Biochemist: The target is a MazG-like nucleotide pyrophosphohydrolase family protein from Alphaproteobacteria: MREAAAEQVDQEILEEKAASLTRAGRRVETALKAIRAYDAGEQPDADRGELLDEAARAVWALLIQRELCGFRDEKRTIEQYDIPRDVMVRVGRI

The starting design is a 93-residue minibinder: VSDPLDELIDGVFRILDSPEDREEVVEALVQAYALLEEPAERGEDEEEVLRTAERLRARARARLGADSPLPERVERRIRSVQAAVERRRRRRR

Modelled complex:
């Protein structure tokens, strides 16, 4: 009973690690899409600085999650998501 | 492959088998292939990396529609893994 419950919790933890990494990546995509929509004039009430800050927080969170998994290639992450320089200069400073 | 990578890949397969929406599935695939690029680039467990990449592609096609091409974000990551493996093979020969 206790051992079977512990195994179920371990499997839920592993699934949550993958889900957390996925949500961090999705957060980055969502934040970058918002910046692109703003730059295209589709977000008249938005504040570009706030969009950049959210994107930087999302990127920071993704980099942390990847580092916890043993992966530290920031350049690869930038290329994978096409992260603008405007965002990268804010990462880790907010 | 390393234990943390194996665990993350297993988690991605569980996401692909779950009733998550399309955008969640696509992002999980992008993450899985992104994680495979590092051992592919370093030449670590090359055959296992390729085997895992093909397993992911087959499952992705089954989940997202075998009649449709995979989203470009996913295809770009697949190509990057394949290119990393090919660069390592050339260096080793």
């Amino acid at each position: 009973m206790r051992e079977a419950a512990a195994e179920q919790v371990d499997q839920e933890i592993l699934e949550e690690k993958a889900a957390s990494l996925t949500r961090a990546g999705r957060r980055v995509e969502t934040a970058l899409k918002a910046i692109r929509a703003y730059d295209a004039g589709e977000q008249p009430d938005a504040d570009r600085g706030e969009l950049l800050d959210e994107a930087a927080r999302a990127v920071w969170a993704l980099l942390i999650q990847r580092e916890l998994c043993g992966f530290r290639d920031e350049k690869r992450t930038i290329e994978q998501y096409d992260i603008p320089r405007d965002v990268m200069v804010r990462v880790g400073r907010i | 492959v390393s234990d943390p990578l194996d665990e993350l890949i297993d988690g991605v397969f569980r996401i692909l088998d779950s009733p998550e929406d399309r955008e969640e599935v696509v992002e999980a695939l992008v993450q899985a292939y992104a994680l495979l690029e590092e051992p592919a680039e370093r030449g670590e467990d090359e055959e296992e990396v390729l085997r895992t990449a093909e397993r992911l592609r087959a499952r992705a096609r089954a989940r997202l529609g075998a009649d449709s091409p995979l989203p470009e974000r996913v295809e770009r990551r697949i190509r990057s893994v394949q290119a990393a493996v090919e660069r390592r093979r050339r260096r080793r020969r």

How does it sit on the target?

Structural biologist: All the structures and binding effects here are computed predictions rather than measurements. The binder's first helix lays Leu8 and Ile15 against a target patch around Ala18 and Leu21. Its second helix runs from target Arg26 to Phe71, with binder Glu27 and Gln31 hydrogen bonding to target Tyr81. Its fourth helix adds salt bridges.

Biochemist: What does V12F do in the first trial?

Structural biologist: It ranks better and becomes the reference, the design that subsequent mutations build on and are compared with. In the first helix, valine only grazes target Ala18, whereas phenylalanine rests against Ala18 and Leu21. The larger ring probably covers this hydrophobic patch more fully.

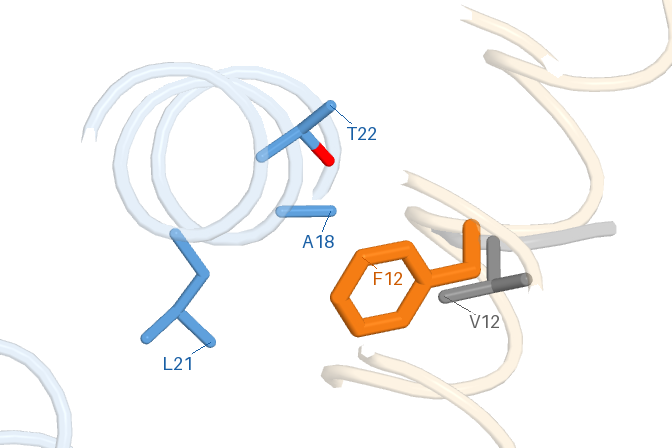
V12F near target Ala18, Leu21 and Thr22, with the old side chain gray, the new one orange and target residues blue. Only one of the repeated predictions is pictured each time, with dashes for its possible hydrogen bonds; only those that persist from model to model count as bonds in the text.

Biochemist: What about E7M with I15N?

Structural biologist: The pair is a predicted loss. Methionine touches target Leu14 as glutamate does. Asparagine exchanges isoleucine's packing against target Ala18 and Ala19 for a hydrogen bond to the Glu15 backbone, possibly a poor trade on a nonpolar surface.

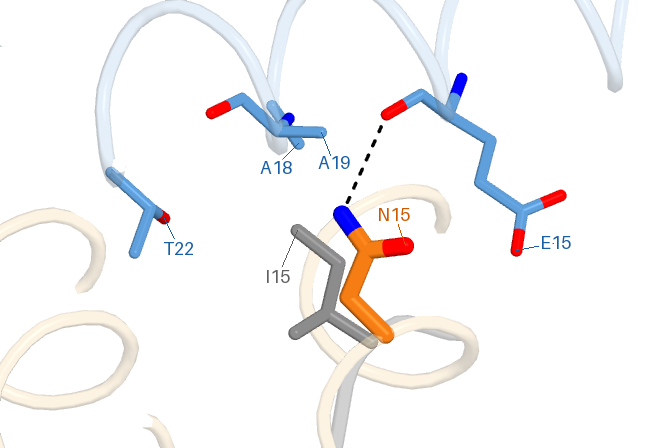
I15N beside target Glu15, Ala18 and Ala19.

Biochemist: And D21T with R76Q?

Structural biologist: They are predicted to be harmless, but the reference stays. The binder's loop loses its salt bridge to target Arg26, and its fourth helix loses those to target Glu79 and Asp82. These links seem dispensable here.

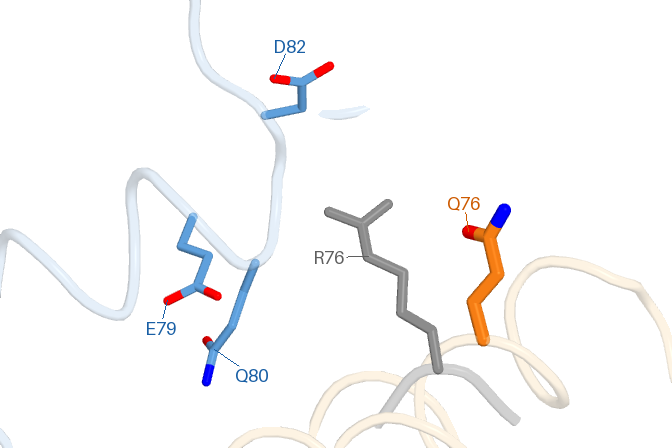
R76Q near target Glu79, Gln80 and Asp82.

Biochemist: How do E7R and E24D fare?

Structural biologist: They come out ahead in the prediction and join the reference. Binder position 7 still touches target Leu14. In the second helix, the shorter Asp24 keeps the salt bridge to target Arg26 and lies against that residue instead of Thr22. Neither mutation can be credited alone.

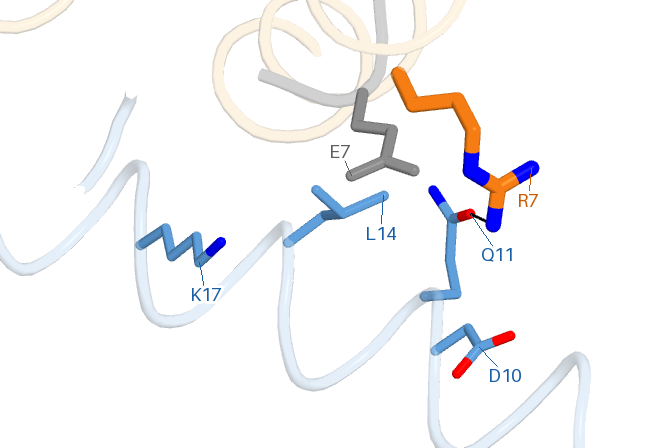
E7R near target Asp10, Gln11, Leu14 and Lys17.

Biochemist: What happens with A34L and L35A?

Structural biologist: Together they are expected to enhance affinity, and both are kept. In the second helix, Leu34 reaches target Arg66 and Arg76, where alanine makes little contact, while Ala35 still meets target Phe71. Binder Leu8 and Glu38 also settle against that ring as Leu5 leaves it. Moving the bulk may improve the fit.

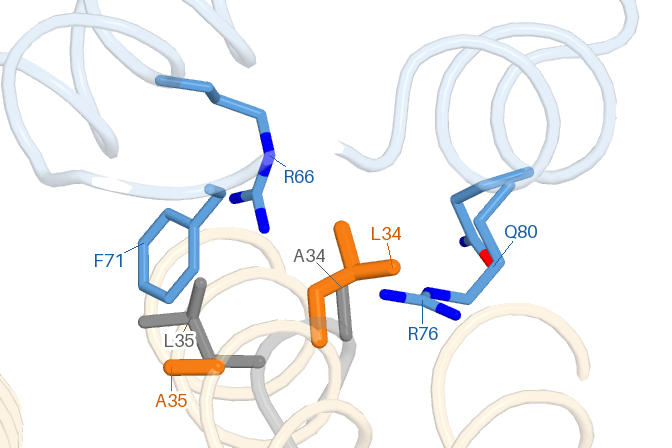
A34L and L35A among target Arg66, Phe71, Arg76 and Gln80.

Biochemist: And E37K with R73K?

Structural biologist: That trial ranks worse. Binder Glu37 forms a salt bridge with target Arg76, so lysine there probably turns attraction into repulsion. In the fourth helix, Lys73 also loses arginine's links to target Glu29 and Gln80.

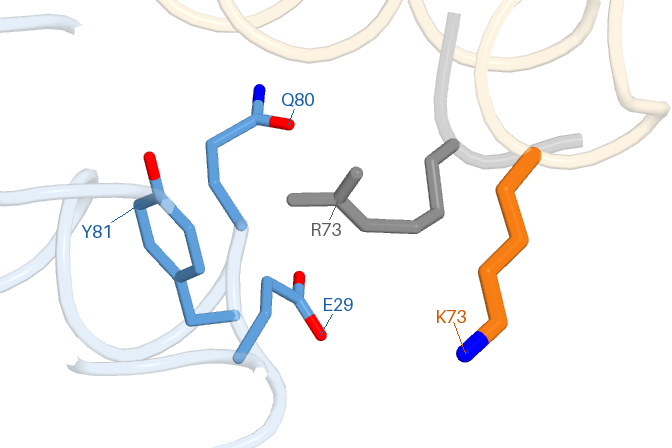
R73K near target Glu29, Gln80 and Tyr81.

Biochemist: What about E41Q with R73G?

Structural biologist: The ranking hardly moves, so the reference stands. Binder Gln41 gives up a salt bridge to target Arg76. Gly73 gives up one to target Glu29, though its backbone still hydrogen bonds to Gln80. Neither bridge appears essential.

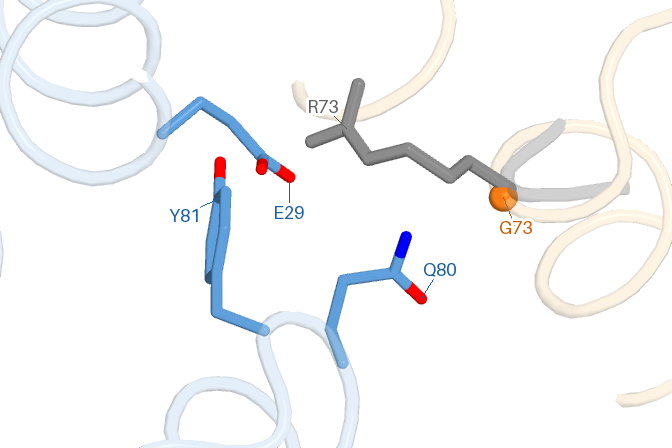
R73G beside target Glu29, Gln80 and Tyr81.

Biochemist: How about R7K and I15L?

Structural biologist: They come out level in the prediction and are not adopted. Binder Lys7 keeps contact with target Leu14 but not Gln11. Leucine covers target Ala18 and Ala19 as isoleucine does, suggesting that either hydrophobic shape serves.

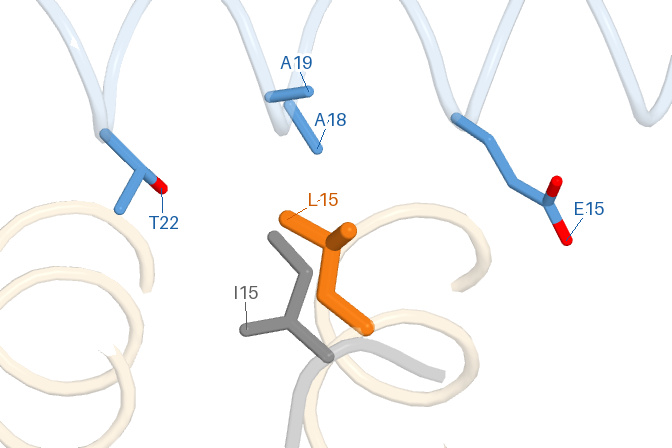
I15L near target Ala18, Ala19 and Thr22.

Biochemist: What do E27Y and E38N do?

Structural biologist: They bring a large predicted loss. In the reference, binder Glu27 lies against target Thr22, Gly25 and Arg26 and hydrogen bonds to Tyr81, while binder Glu38 meets target Phe71 and Arg76. Tyrosine might be too bulky, but the variant cannot be placed reliably, so its contacts are unknown.

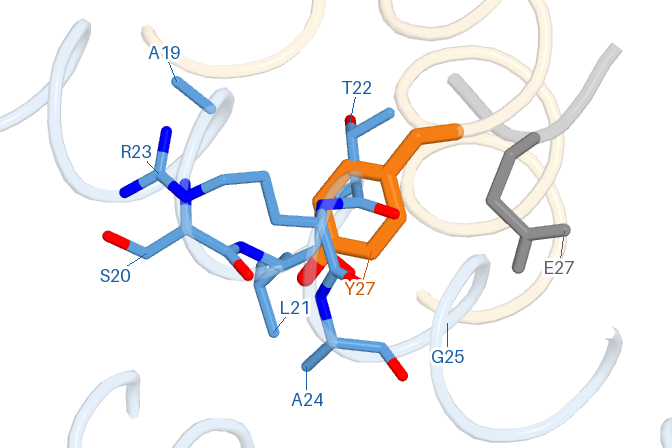
E27Y overlaid on the reference pose, near target Leu21, Thr22 and Gly25.

Biochemist: And R7E with Y33L?

Structural biologist: This pair ranks better and makes the new reference, restoring the original Glu7. That residue drops arginine's contacts with target Gln11 and Leu14, and binder position 33 has no lasting target contact before or after. Elsewhere, binder Leu34 gains target Gln80 and binder Arg77 pairs with target Glu79, but the contacts do not clearly explain the result.

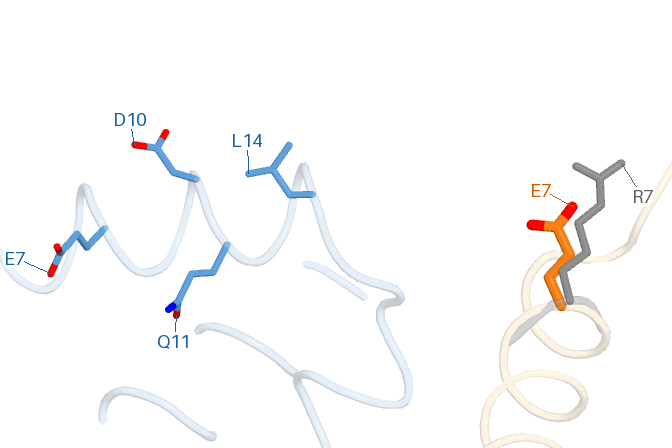
R7E near target Asp10, Gln11 and Leu14.

Biochemist: What about R73K with S80A?

Structural biologist: They are expected to reduce affinity. Binder Lys73 retains the salt bridge to target Glu29 but loses the packing there and the backbone hydrogen bond to target Gln80. Binder position 80 makes no persistent contact either way. The tolerated glycine keeps that backbone bond, so it may matter more than the charge.

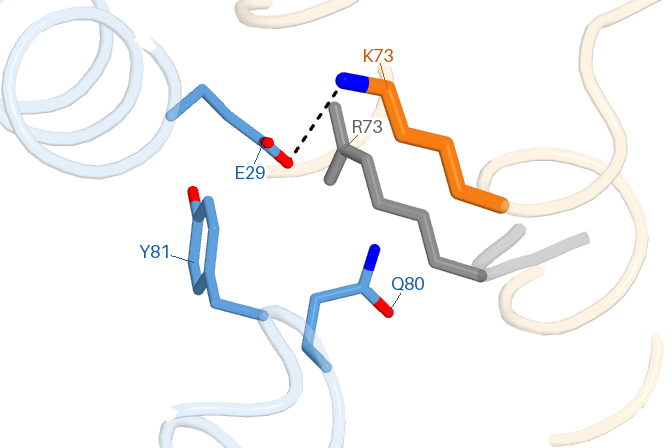
R73K alongside target Glu29, Gln80 and Tyr81.

Biochemist: How do E27D and L34F fare?

Structural biologist: They come out far behind in the prediction. Binder Asp27 forms a salt bridge with target Arg26 but loses the hydrogen bond to Tyr81, perhaps for lack of reach. Binder Phe34 keeps leucine's partners, though its bulk could also contribute.

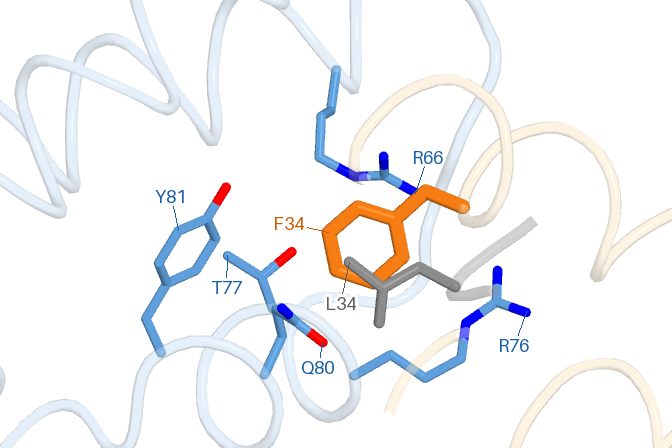
L34F among target Arg66, Arg76 and Gln80.

Biochemist: And F12W with A28F?

Structural biologist: That design ranks far worse. Tryptophan still covers target Ala18 and Leu21, and binder Phe28 presses on target Thr22, which alanine only brushes. However, binder Leu8 loses target Leu21, and binder Glu38 loses target Phe71. The larger rings may crowd the interface.

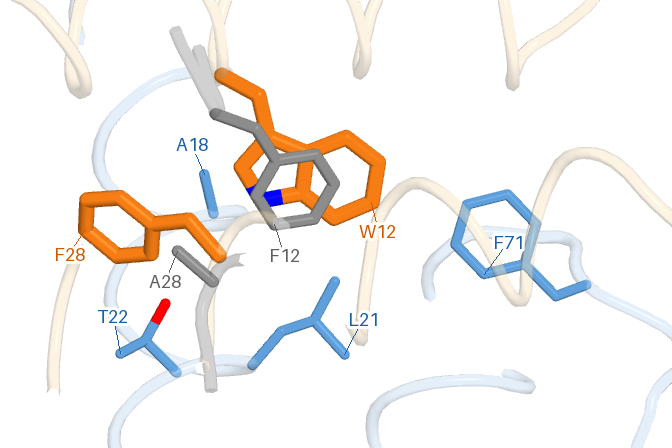
F12W and A28F near target Ala18, Leu21, Thr22 and Phe71.

Biochemist: What does I15Q do alone?

Structural biologist: It is predicted to be harmful. Glutamine keeps contact with target Ala19 and adds a hydrogen bond to Thr22, but leaves Ala18. With the asparagine and leucine trials, this suggests that nonpolar coverage is worth more here than a hydrogen bond.

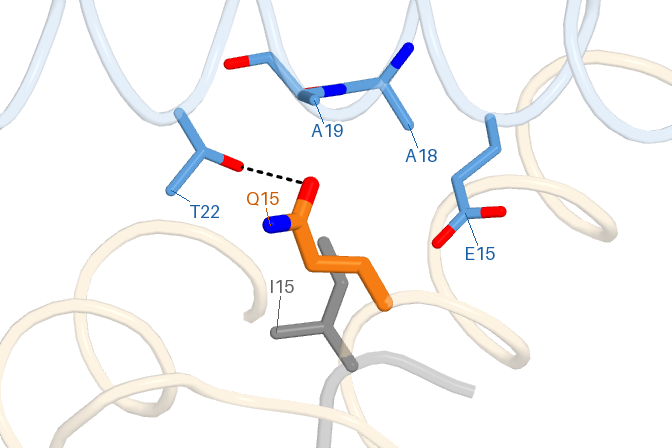
I15Q beside target Ala18, Ala19 and Thr22.

Biochemist: What about L8I with R77Q?

Structural biologist: The result is a predicted loss. Isoleucine, branching closer to the backbone, touches target Cys69 but lets go of Leu21 and Phe71. Binder Gln77 loses the salt bridge to target Glu79 and the hydrogen bond to Gln80. Either mutation could be responsible.

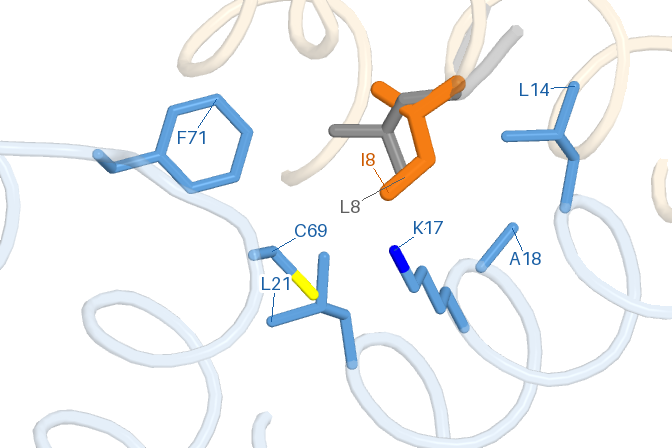
L8I near target Leu21, Cys69 and Phe71, with the old binder overlaid on the new pose.

Biochemist: And F12Y with E37D?

Structural biologist: They are expected to reduce affinity sharply. Tyrosine keeps target Ala18 but loses Leu21, possibly because its hydroxyl suits that hydrophobic patch poorly. The binder's shorter Asp37 still touches target Arg76, but without the salt bridge.

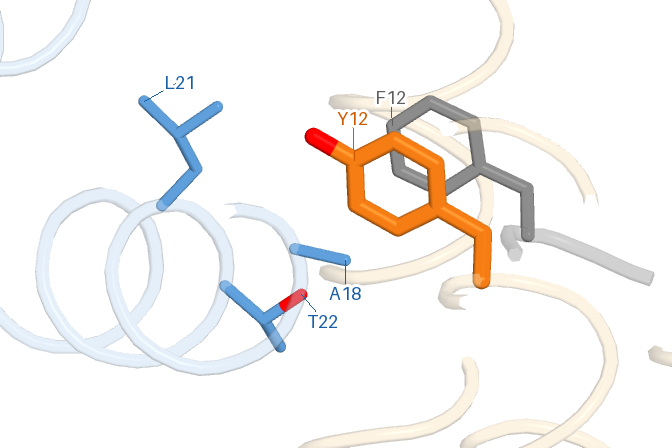
F12Y near target Ala18, Leu21 and Thr22.

Biochemist: What if F12Y comes with Q31L?

Structural biologist: This also ranks far worse. Tyrosine again misses target Leu21. Binder Leu31 still touches that residue, but cannot make glutamine's hydrogen bonds to target Arg66 and Tyr81. Tyrosine is a suspect in both trials, though neither isolates it.

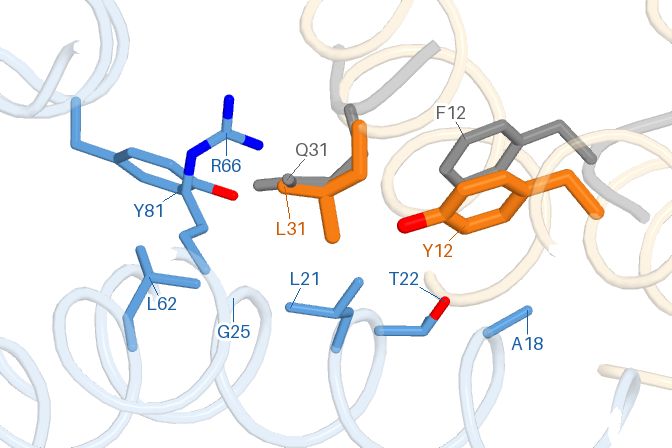
Q31L and F12Y among target Ala18, Leu21, Arg66 and Tyr81.

Biochemist: How about D21Y and D24T?

Structural biologist: They are predicted to be very harmful. Both binder aspartates form salt bridges with target Arg26, and the variant has no dependable pose. Since losing Asp21 is tolerated earlier, with position 24 still acidic, the binder may need at least one acid here, although tyrosine's bulk is another possible cause.

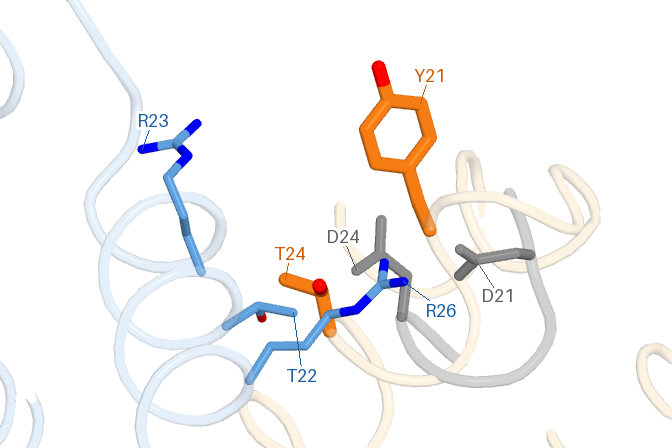
D21Y and D24T overlaid on the reference pose, near target Thr22, Arg23 and Arg26.

Biochemist: And E38Q with R73M?

Structural biologist: They come out behind in the prediction. Binder Gln38 removes a negative charge near target Asp73 but slips away from Phe71. Binder Met73 loses target Glu29 and keeps the backbone bond to Gln80. Glycine does likewise without apparent cost, which tentatively points to position 38.

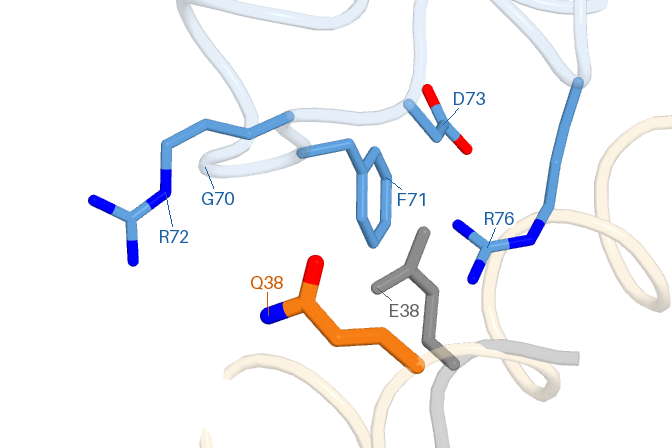
E38Q near target Phe71, Arg72 and Asp73.

Biochemist: Which design is best overall?

Structural biologist: The one carrying V12F, E24D, Y33L, A34L and L35A. It ranks far better than the start and has a confidently predicted interface: VSDPLDELIDGFFRILDSPEDREDVVEALVQALLALEEPAERGEDEEEVLRTAERLRARARARLGADSPLPERVERRIRSVQAAVERRRRRRR

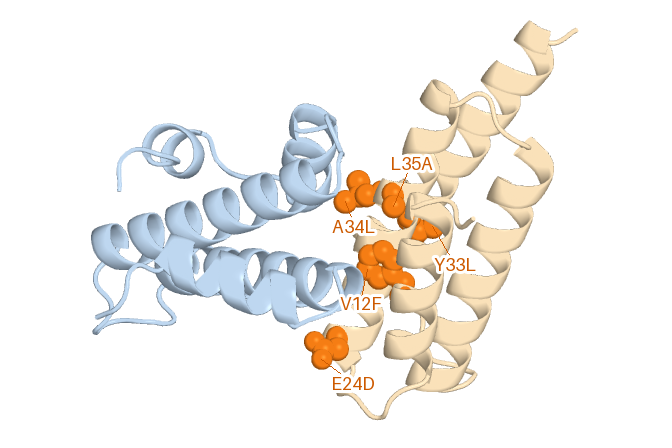
The final complex, with the target pale blue, the binder pale orange and side chains that differ from the start as orange spheres.

Biochemist: So what does this target want from a binder?

Structural biologist: The predictions favor a hydrophobic first-helix face over target Ala18, Ala19 and Leu21, made of binder Leu8, Phe12, and isoleucine or leucine at 15. Only positions 12 and 15 have evidence from single mutations, so the rest is less certain.

Along the second helix, they favor binder Asp24 near target Arg26, binder Glu27 and Gln31 bonding to target Tyr81, and binder Glu37 pairing with target Arg76. Binder Leu34 lies against target Arg66 and Arg76, while binder Ala35 and Glu38 meet target Phe71. Several fourth-helix salt bridges look optional.

They disfavor polar amides at binder position 15, and combinations that put tyrosine or tryptophan at 12, shorten the glutamates at 27 or 37, reverse the charge at 37, remove the hydrogen bonds at 31, or replace both acids at 21 and 24.